Student: A phenylalanine juts from a helix lined with glutamates on our target, an ATP-binding protein from Bacteroidota, and a nanobody is modelled against that patch.

The target sequence is: MTRDQLDNLISQGEHTRLEFKRQLSAADRIARTLAAFANTSGGTILIGVADNGKIVGVSSEFREIEKIEKATDQLVEPALLVSYETITPDGRIVLIINVKESDEKPHYLVDEAGKRTIYIRAKDKSVPTSKLIITPDMATTELLRSPMARTLIQYLRKNDHITADKFAKLINISDYRAGKLLRQLAERGLLMLIDKPRPVRYSLKLTD

The starting nanobody is: EVQLVESGGGLVQAGGSLRLSCVASGITLGRSITAWYRQPPGNERDWVATILRNYTKYADSVKGRFTVSRDNAKNTLYLQMNSLEPEDTATYYCWDSSKDIWGQGTLVTVSS

Predicted structure:
């Protein structure tokens, strides 16, 4: 990465695929963001860049990478692998962390009590699926007015995921019809399809 | 028990190549800091290269000539040394941060 490429990233500001950190905070906060990127569409974290875009640097890139490796191994399930590079503008090390959209979704953040939470990106923030703010387009608005869709969303704000069998029982329809509706919502970007392990499950996902 | 075992050292002519291996047992390489050091005859131990996950860093004297890599399936760290110079003559050591352990070393001699 060149200095011009770094400056271009910084000029974009934080967004769905880009986050700045002055320094790493608590391991659970960084794990949350990394899992959210992996669960959504991937992204990049710049460590050593303040919120206003000022390059402040890190004291030791190896210490930062060690913290990230522990967080992605111990606090994220399945464990997450990310990639690293550095640039040293004016002697200030900026650590660049690249996260691909995962083939092993969802990655859960696991807390001290063993509670599992799915995080995803919503604009420039990492949010649990229980607290998603859904801002639908016009076509999606009509779909969400359905009593069935409202019931589904209420359920998914309290639960990480749902199967077609559970949804069918929840709204008293056939498994086939429940599965069809869930697939339609996933195709429209409202749900994330989770196909491993079986059975197939769905969780909330933001649309842009 | 935790162990690092280096191999692949030997005598090579200037301009030649060698690949060193460091096999770990009792620890899993990959998420800790792992490094190569070297000790030239009659001198102190110098840092050569470091790897942590996919991130690598090299001493200026070896940049472009040496490549550190890791094979997770074999739990083995490698140092590919190309364009060897007499100044590269040293005992090469593997080190890992998880248990702060060193290998026994492997001797590399580069003749002119």
């Amino acid at each position: 990465m060149t200095r011009d490429q770094l400056d271009n990233l910084i000029s974009q500001g934080e967004h769905t695929r880009l986050e700045f950190k002055r320094q790493l905070s608590a391991a659970d906060r960084i794990a949350r963001t990394l899992a959210a990127f992996a669960n959504t569409s991937g992204g990049t974290i710049l460590i050593g860049v303040a919120d206003n875009g000022k390059i402040v640097g890190v004291s030791s890139e190896f210490r930062e990478i060690e913290k990230i490796e522990k967080a992605t191994d111990q606090l994220v399930e399945p464990a997450l692998l990310v990639s690293y590079e550095t640039i040293t503008p004016d002697g200030r090390i900026v650590l660049i962390i690249n996260v691909k959209e995962s083939d092993e979704k969802p990655h859960y953040l696991v807390d001290e009590a063993g509670k599992r939470t799915i995080y995803i990106r919503a604009k420039d923030k990492s949010v649990p699926t229980s607290k998603l703010i859904i801002t639908p387009d016009m076509a999606t608005t009509e779909l969400l007015r359905s009593p069935m869709a409202r019931t589904l969303i209420q359920y998914l704000r309290k639960n990480d995921h749902i199967t077609a069998d559970k949804f069918a029982k929840l709204i008293n329809i056939s498994d086939y019809r429940a599965g069809k509706l869930l697939r339609q919502l996933a195709e429209r970007g409202l749900l994330m399809l989770i196909d491993k392990p079986r059975p197939v499950r769905y969780s909330l996902k933001l649309t842009d | 028990e935790v162990q690092l075992v280096e191999s692949g050292g030997g005598l090579v002519q200037a301009g030649g190549s060698l690949r060193l291996s460091c096999v770990a047992s009792g620890i899993t390489l990959g998420r800790s800091i792992t490094a190569w050091y070297r000790q030239p005859p009659g001198n102190e131990r110098d840092w050569v290269a470091t790897i942590l996950r996919n991130y690598t860093k090299y001493a200026d004297s070896v940049k472009g000539r040496f490549t550190v890599s890791r094979d997770n399936a074999k739990n083995t760290l490698y140092l590919q040394m190309n364009s060897l110079e007499p100044e590269d003559t040293a005992t090469y050591y593997c080190w890992d941060s998880s248990k702060d352990i060193w290998g026994q070393g492997t001797l590399v001699t580069v003749s002119s």

How do they fit together?

Tutor: That phenylalanine is target F62, surrounded by binder I33, T50, L52, Y55 and K57. Binder R31 and K57 meet acidic helix residues, while R53 and N54 reach toward a target strand. Numbering is sequential along each chain, with no antibody scheme. All structures and rankings here come from computation, and none reflects a measured affinity.

Student: What does R53Q do in the binder's CDR2?

Tutor: It ranks better and becomes the current lead. Arginine forms a salt bridge with target E69 and touches L81. Glutamine gives those up, but still rests against E69 and Y84 and hydrogen-bonds to the V82 backbone, while binder L52 gains contact with E69. A positive charge seems unnecessary here.

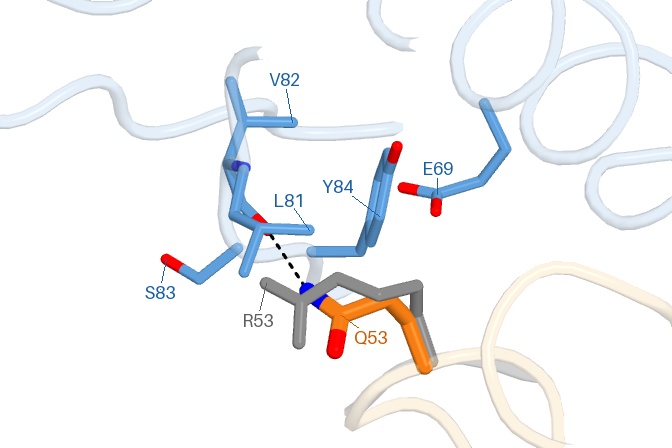
R53Q is shown near target E69, V82 and Y84, with the old side chain gray, the new one orange and target residues blue. Here and below, any dashes link polar atoms that lie close in one sampled model; some don't hold up in repeat predictions, and the text doesn't count them.

Student: And R31S, in CDR1?

Tutor: That swap is predicted to destabilize the complex severely. R31 makes salt bridges to target E69 and D73, plus hydrogen bonds to T72 and the L80 backbone. With serine, the nanobody cannot be placed reliably, probably because so short a side chain cannot span those partners.

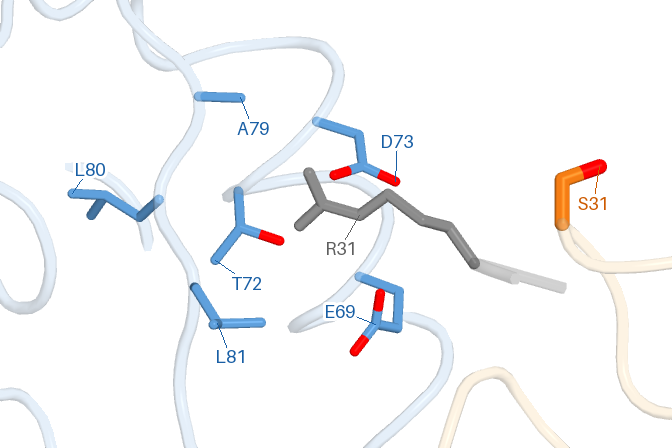
R31S is shown with target E69, T72, D73 and L80.

Student: How does Q53W fare?

Tutor: It ranks far worse. Glutamine fits against target E69 and Y84 and bonds to the V82 backbone, whereas the tryptophan mutant has no dependable binding arrangement. Since both arginine and glutamine fit, the spot may need a flexible polar chain rather than a bulky ring.

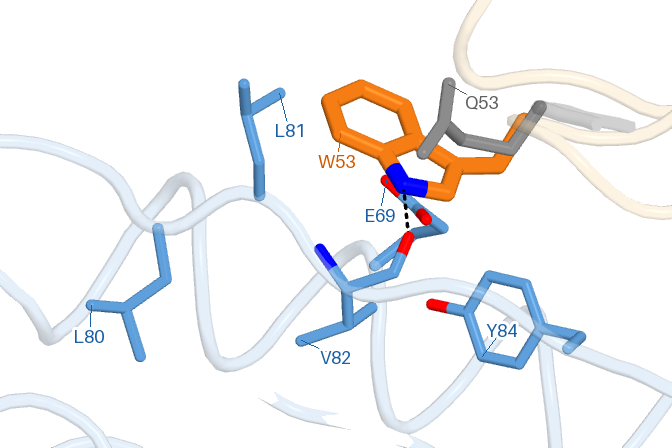
Q53W is shown with target E69, V82 and Y84.

Student: What about T50A, in CDR2?

Tutor: It is predicted to be helpful, and joins Q53 in the current lead. Alanine touches target F62 just as threonine does, while binder L52 loses contact with E69. The contacts don't explain the gain, though a small nonpolar group may sit more comfortably beside the ring.

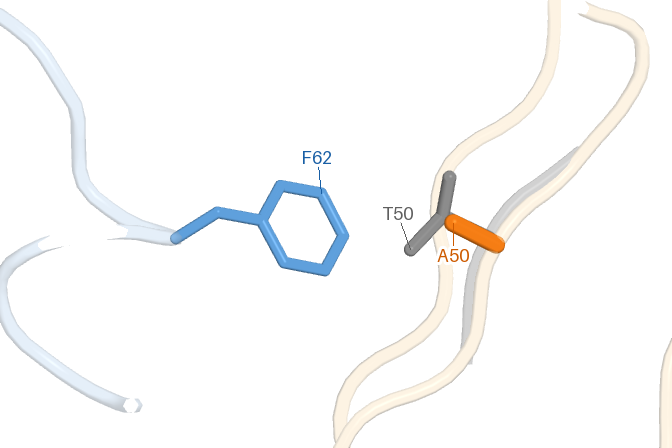
T50A is shown beside target F62.

Student: Suppose R31L and L52V come together?

Tutor: The mutant ranks far worse. Leucine only grazes target E69 and D73, losing arginine's salt bridges and hydrogen bonds. Position 52, in CDR2, keeps target I65 but trades F62 and E66 for E69. Binder Q53 gains a hydrogen bond to E69, and binder S97 loses one to E66. Losing arginine is a plausible cause, but this pair cannot separate the swaps.

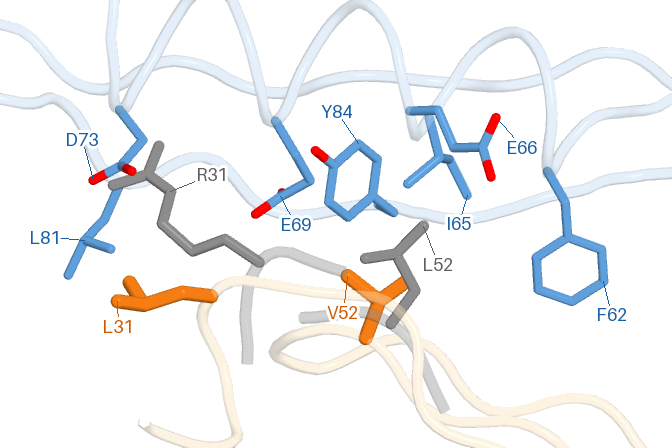
R31L and L52V are shown with target F62, I65, E66, E69 and D73.

Student: And R31V with K57M?

Tutor: Together they are predicted to be harmful. Valine scarcely reaches target E69. Methionine, in CDR2, lies against E61, F62 and I65 but cannot keep lysine's salt bridge to E61. The nanobody settles differently, with its I33 and W47 gaining contacts as L52 leaves the helix. Added nonpolar contact apparently fails to repay the lost charge pairs.

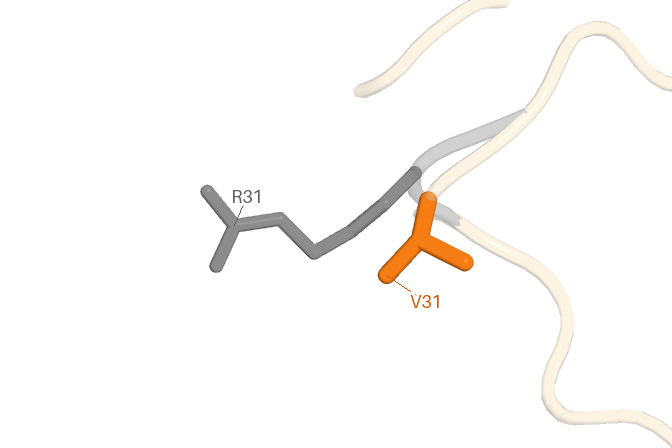
R31V is shown with the old binder laid onto the new pose and no target residue close enough to draw.

Student: What does R31L do alone?

Tutor: It ranks far worse, so this swap suffices for a large loss. Arginine's bonds to target E69, T72, D73 and L80 give way to a complex too uncertain to interpret. Leucine offers neither charge nor side-chain hydrogen bonds, which this acidic patch appears to want.

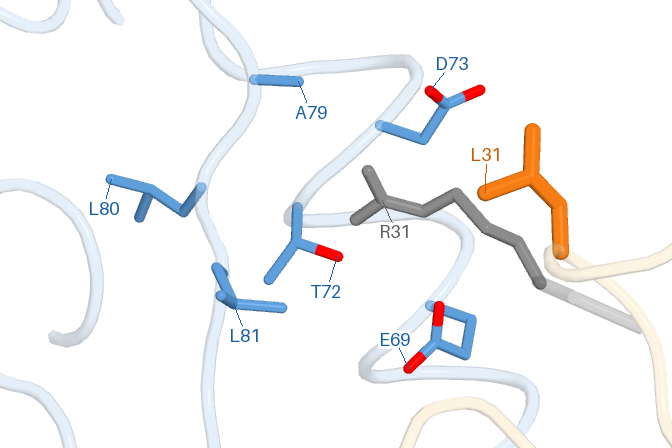
R31L is shown with target E69, T72, D73 and L80.

Student: How about G30R, next door in CDR1?

Tutor: The prediction is a less stable complex. Glycine only brushes target E69, and arginine only brushes L81, forming no salt bridge. Binder Q53 even gains a hydrogen bond to E69, so the contacts leave this decline unexplained.

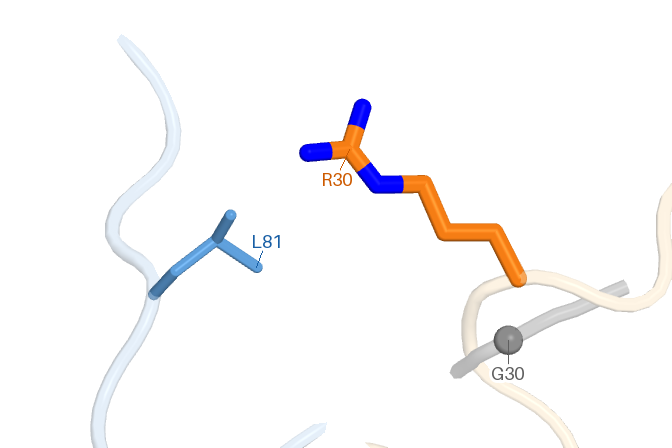
G30R is shown beside target L81.

Student: What happens with N54G, in CDR2?

Tutor: It is predicted to be very harmful. Asparagine rests on target S83 and hydrogen-bonds to the Y84 backbone, while glycine holds no lasting contact. Binder L52 also trades F62 and E66 for E69. Asparagine probably fastens the loop to the target strand, and glycine may add unwanted flexibility.

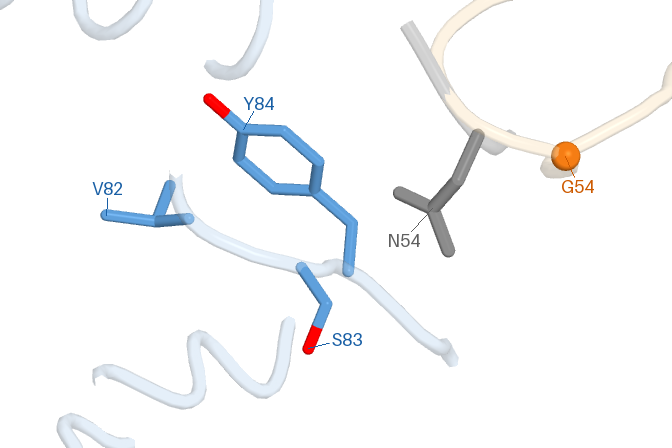
N54G is shown with target V82, S83 and Y84.

Student: And G30R combined with L52V?

Tutor: This mutant ranks far better, and both swaps enter the current lead. R30 merely skims target D73, while V52 keeps F62 and I65 and releases E66. Binder I33 and S97 also let go of E66. Meanwhile, binder R31 gains contact with target L81, Y55 meets Y84, and Q53 hydrogen-bonds to E69.

Since G30R alone ranks worse, valine helps when R30 is present, perhaps by letting its neighbors settle more closely. No mutant carries L52V as its only swap, so whether it needs R30 is unknown.

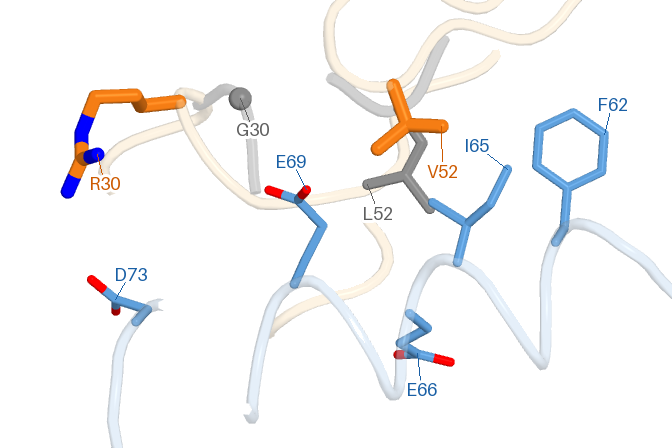
L52V and G30R are shown with target F62, I65, E66, E69 and D73.

Student: What does Y55F do in CDR2?

Tutor: It is predicted to destabilize the complex. Phenylalanine keeps the ring contacts with target E61, F62, I65, Y84 and T86, and adds E85. However, the hydrogen bonds to E61 and T86 disappear, and binder K57 fits less closely against E61. That suggests tyrosine's hydroxyl matters as a link between helix and strand.

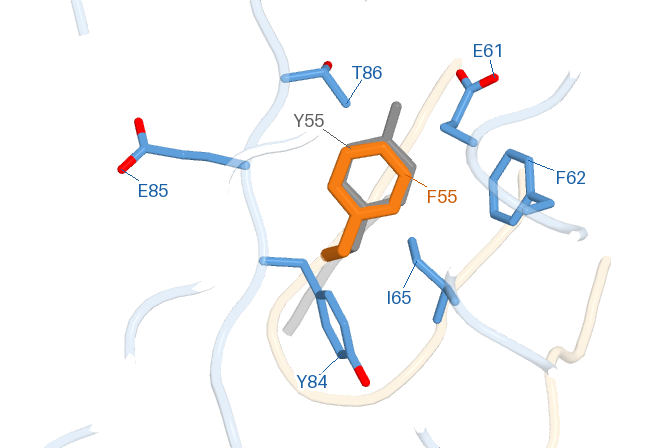
Y55F is shown with target E61, F62, I65, Y84 and T86.

Student: How does R31Y compare with the current lead?

Tutor: It ranks worse. Tyrosine lies along target E69, K70 and D73, without arginine's salt bridge or hydrogen bonds. The nanobody moves, gaining helix contacts through I33 and V52 while its N54 loses target S83 and Y84. A large side chain alone seems unable to replace arginine's polar network.

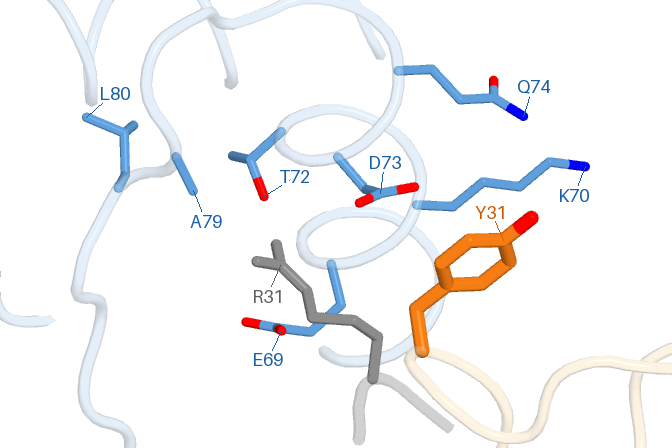
R31Y is shown with target E69, K70, T72, D73 and L80.

Student: What about I33F, in CDR1?

Tutor: The swap is predicted to be harmful. Isoleucine touches only target F62, whereas phenylalanine also reaches R63 and E66. Binder Q53 and S97 gain hydrogen bonds, although K57 loses its close fit against E61. These contacts give no clear cause, and show that touching more of the target need not improve a design.

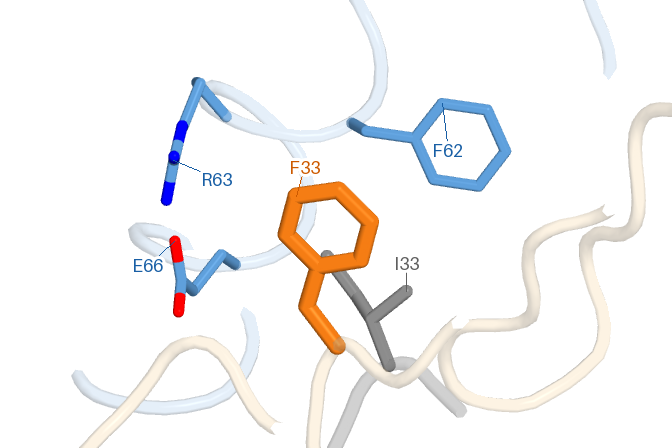
I33F is shown with target F62, R63 and E66.

Student: And Y55W?

Tutor: That mutant ranks worse. Tryptophan covers the same target residues as tyrosine but lacks its hydrogen bonds to E61 and T86. Binder V52 also trades F62 for E69, while W47 picks up F62. As with Y55F, an aromatic surface without the hydroxyl appears to fall short.

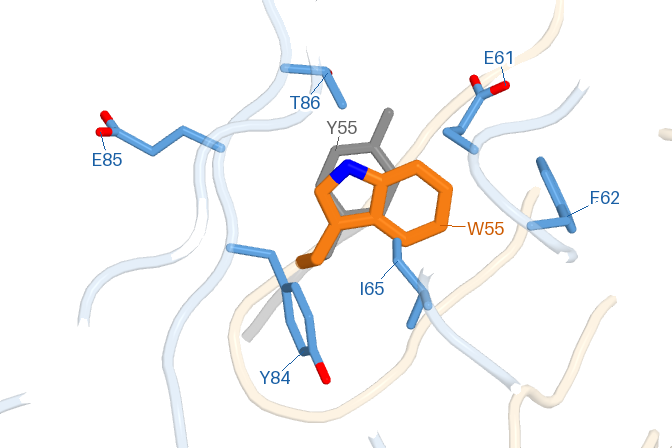
Y55W is shown with target E61, F62, I65, Y84 and T86.

Student: What comes of K57Q?

Tutor: It is predicted to destabilize the complex greatly. Lysine lies against target E61 and F62 and forms a salt bridge with E61. The glutamine mutant yields no trustworthy placement. Losing the positive charge is a likely reason, consistent with the poorer ranking of the pair containing K57M.

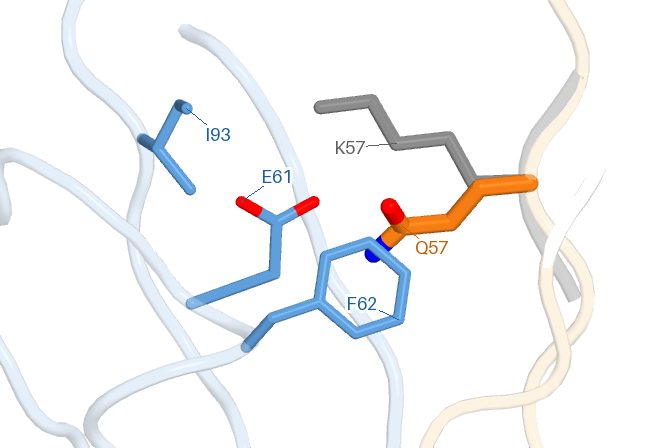
K57Q is shown laid onto the earlier design's pose, with target E61, F62 and I93.

Student: Which design ranks best overall?

Tutor: The one carrying G30R, T50A, L52V and R53Q. It ranks far better than the start, and its interface is predicted with confidence.

Its sequence is: EVQLVESGGGLVQAGGSLRLSCVASGITLRRSITAWYRQPPGNERDWVAAIVQNYTKYADSVKGRFTVSRDNAKNTLYLQMNSLEPEDTATYYCWDSSKDIWGQGTLVTVSS

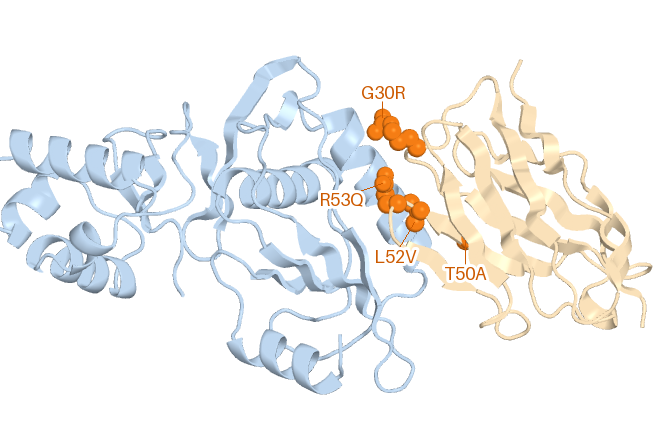
The whole final complex is shown with the target pale blue, the binder pale orange and side chains that differ from the start as orange spheres.

Student: So what does this target want from a binder?

Tutor: The predictions favor a positive anchor on each side of a compact nonpolar center. Binder R31 engages target E69, T72, D73 and the L80 backbone, while binder K57 pairs with E61. Between them, modest side chains at binder I33, A50 and V52 surround target F62, with valine's benefit seen only alongside R30.

Toward the strand, they favor specific hydrogen bonds: binder Q53 to target E69, N54 to the Y84 backbone, and Y55 to E61 and T86. They disfavor neutralizing either anchor, putting large rings at 33 or 53, trimming 54 to glycine, or giving up the hydroxyl at 55.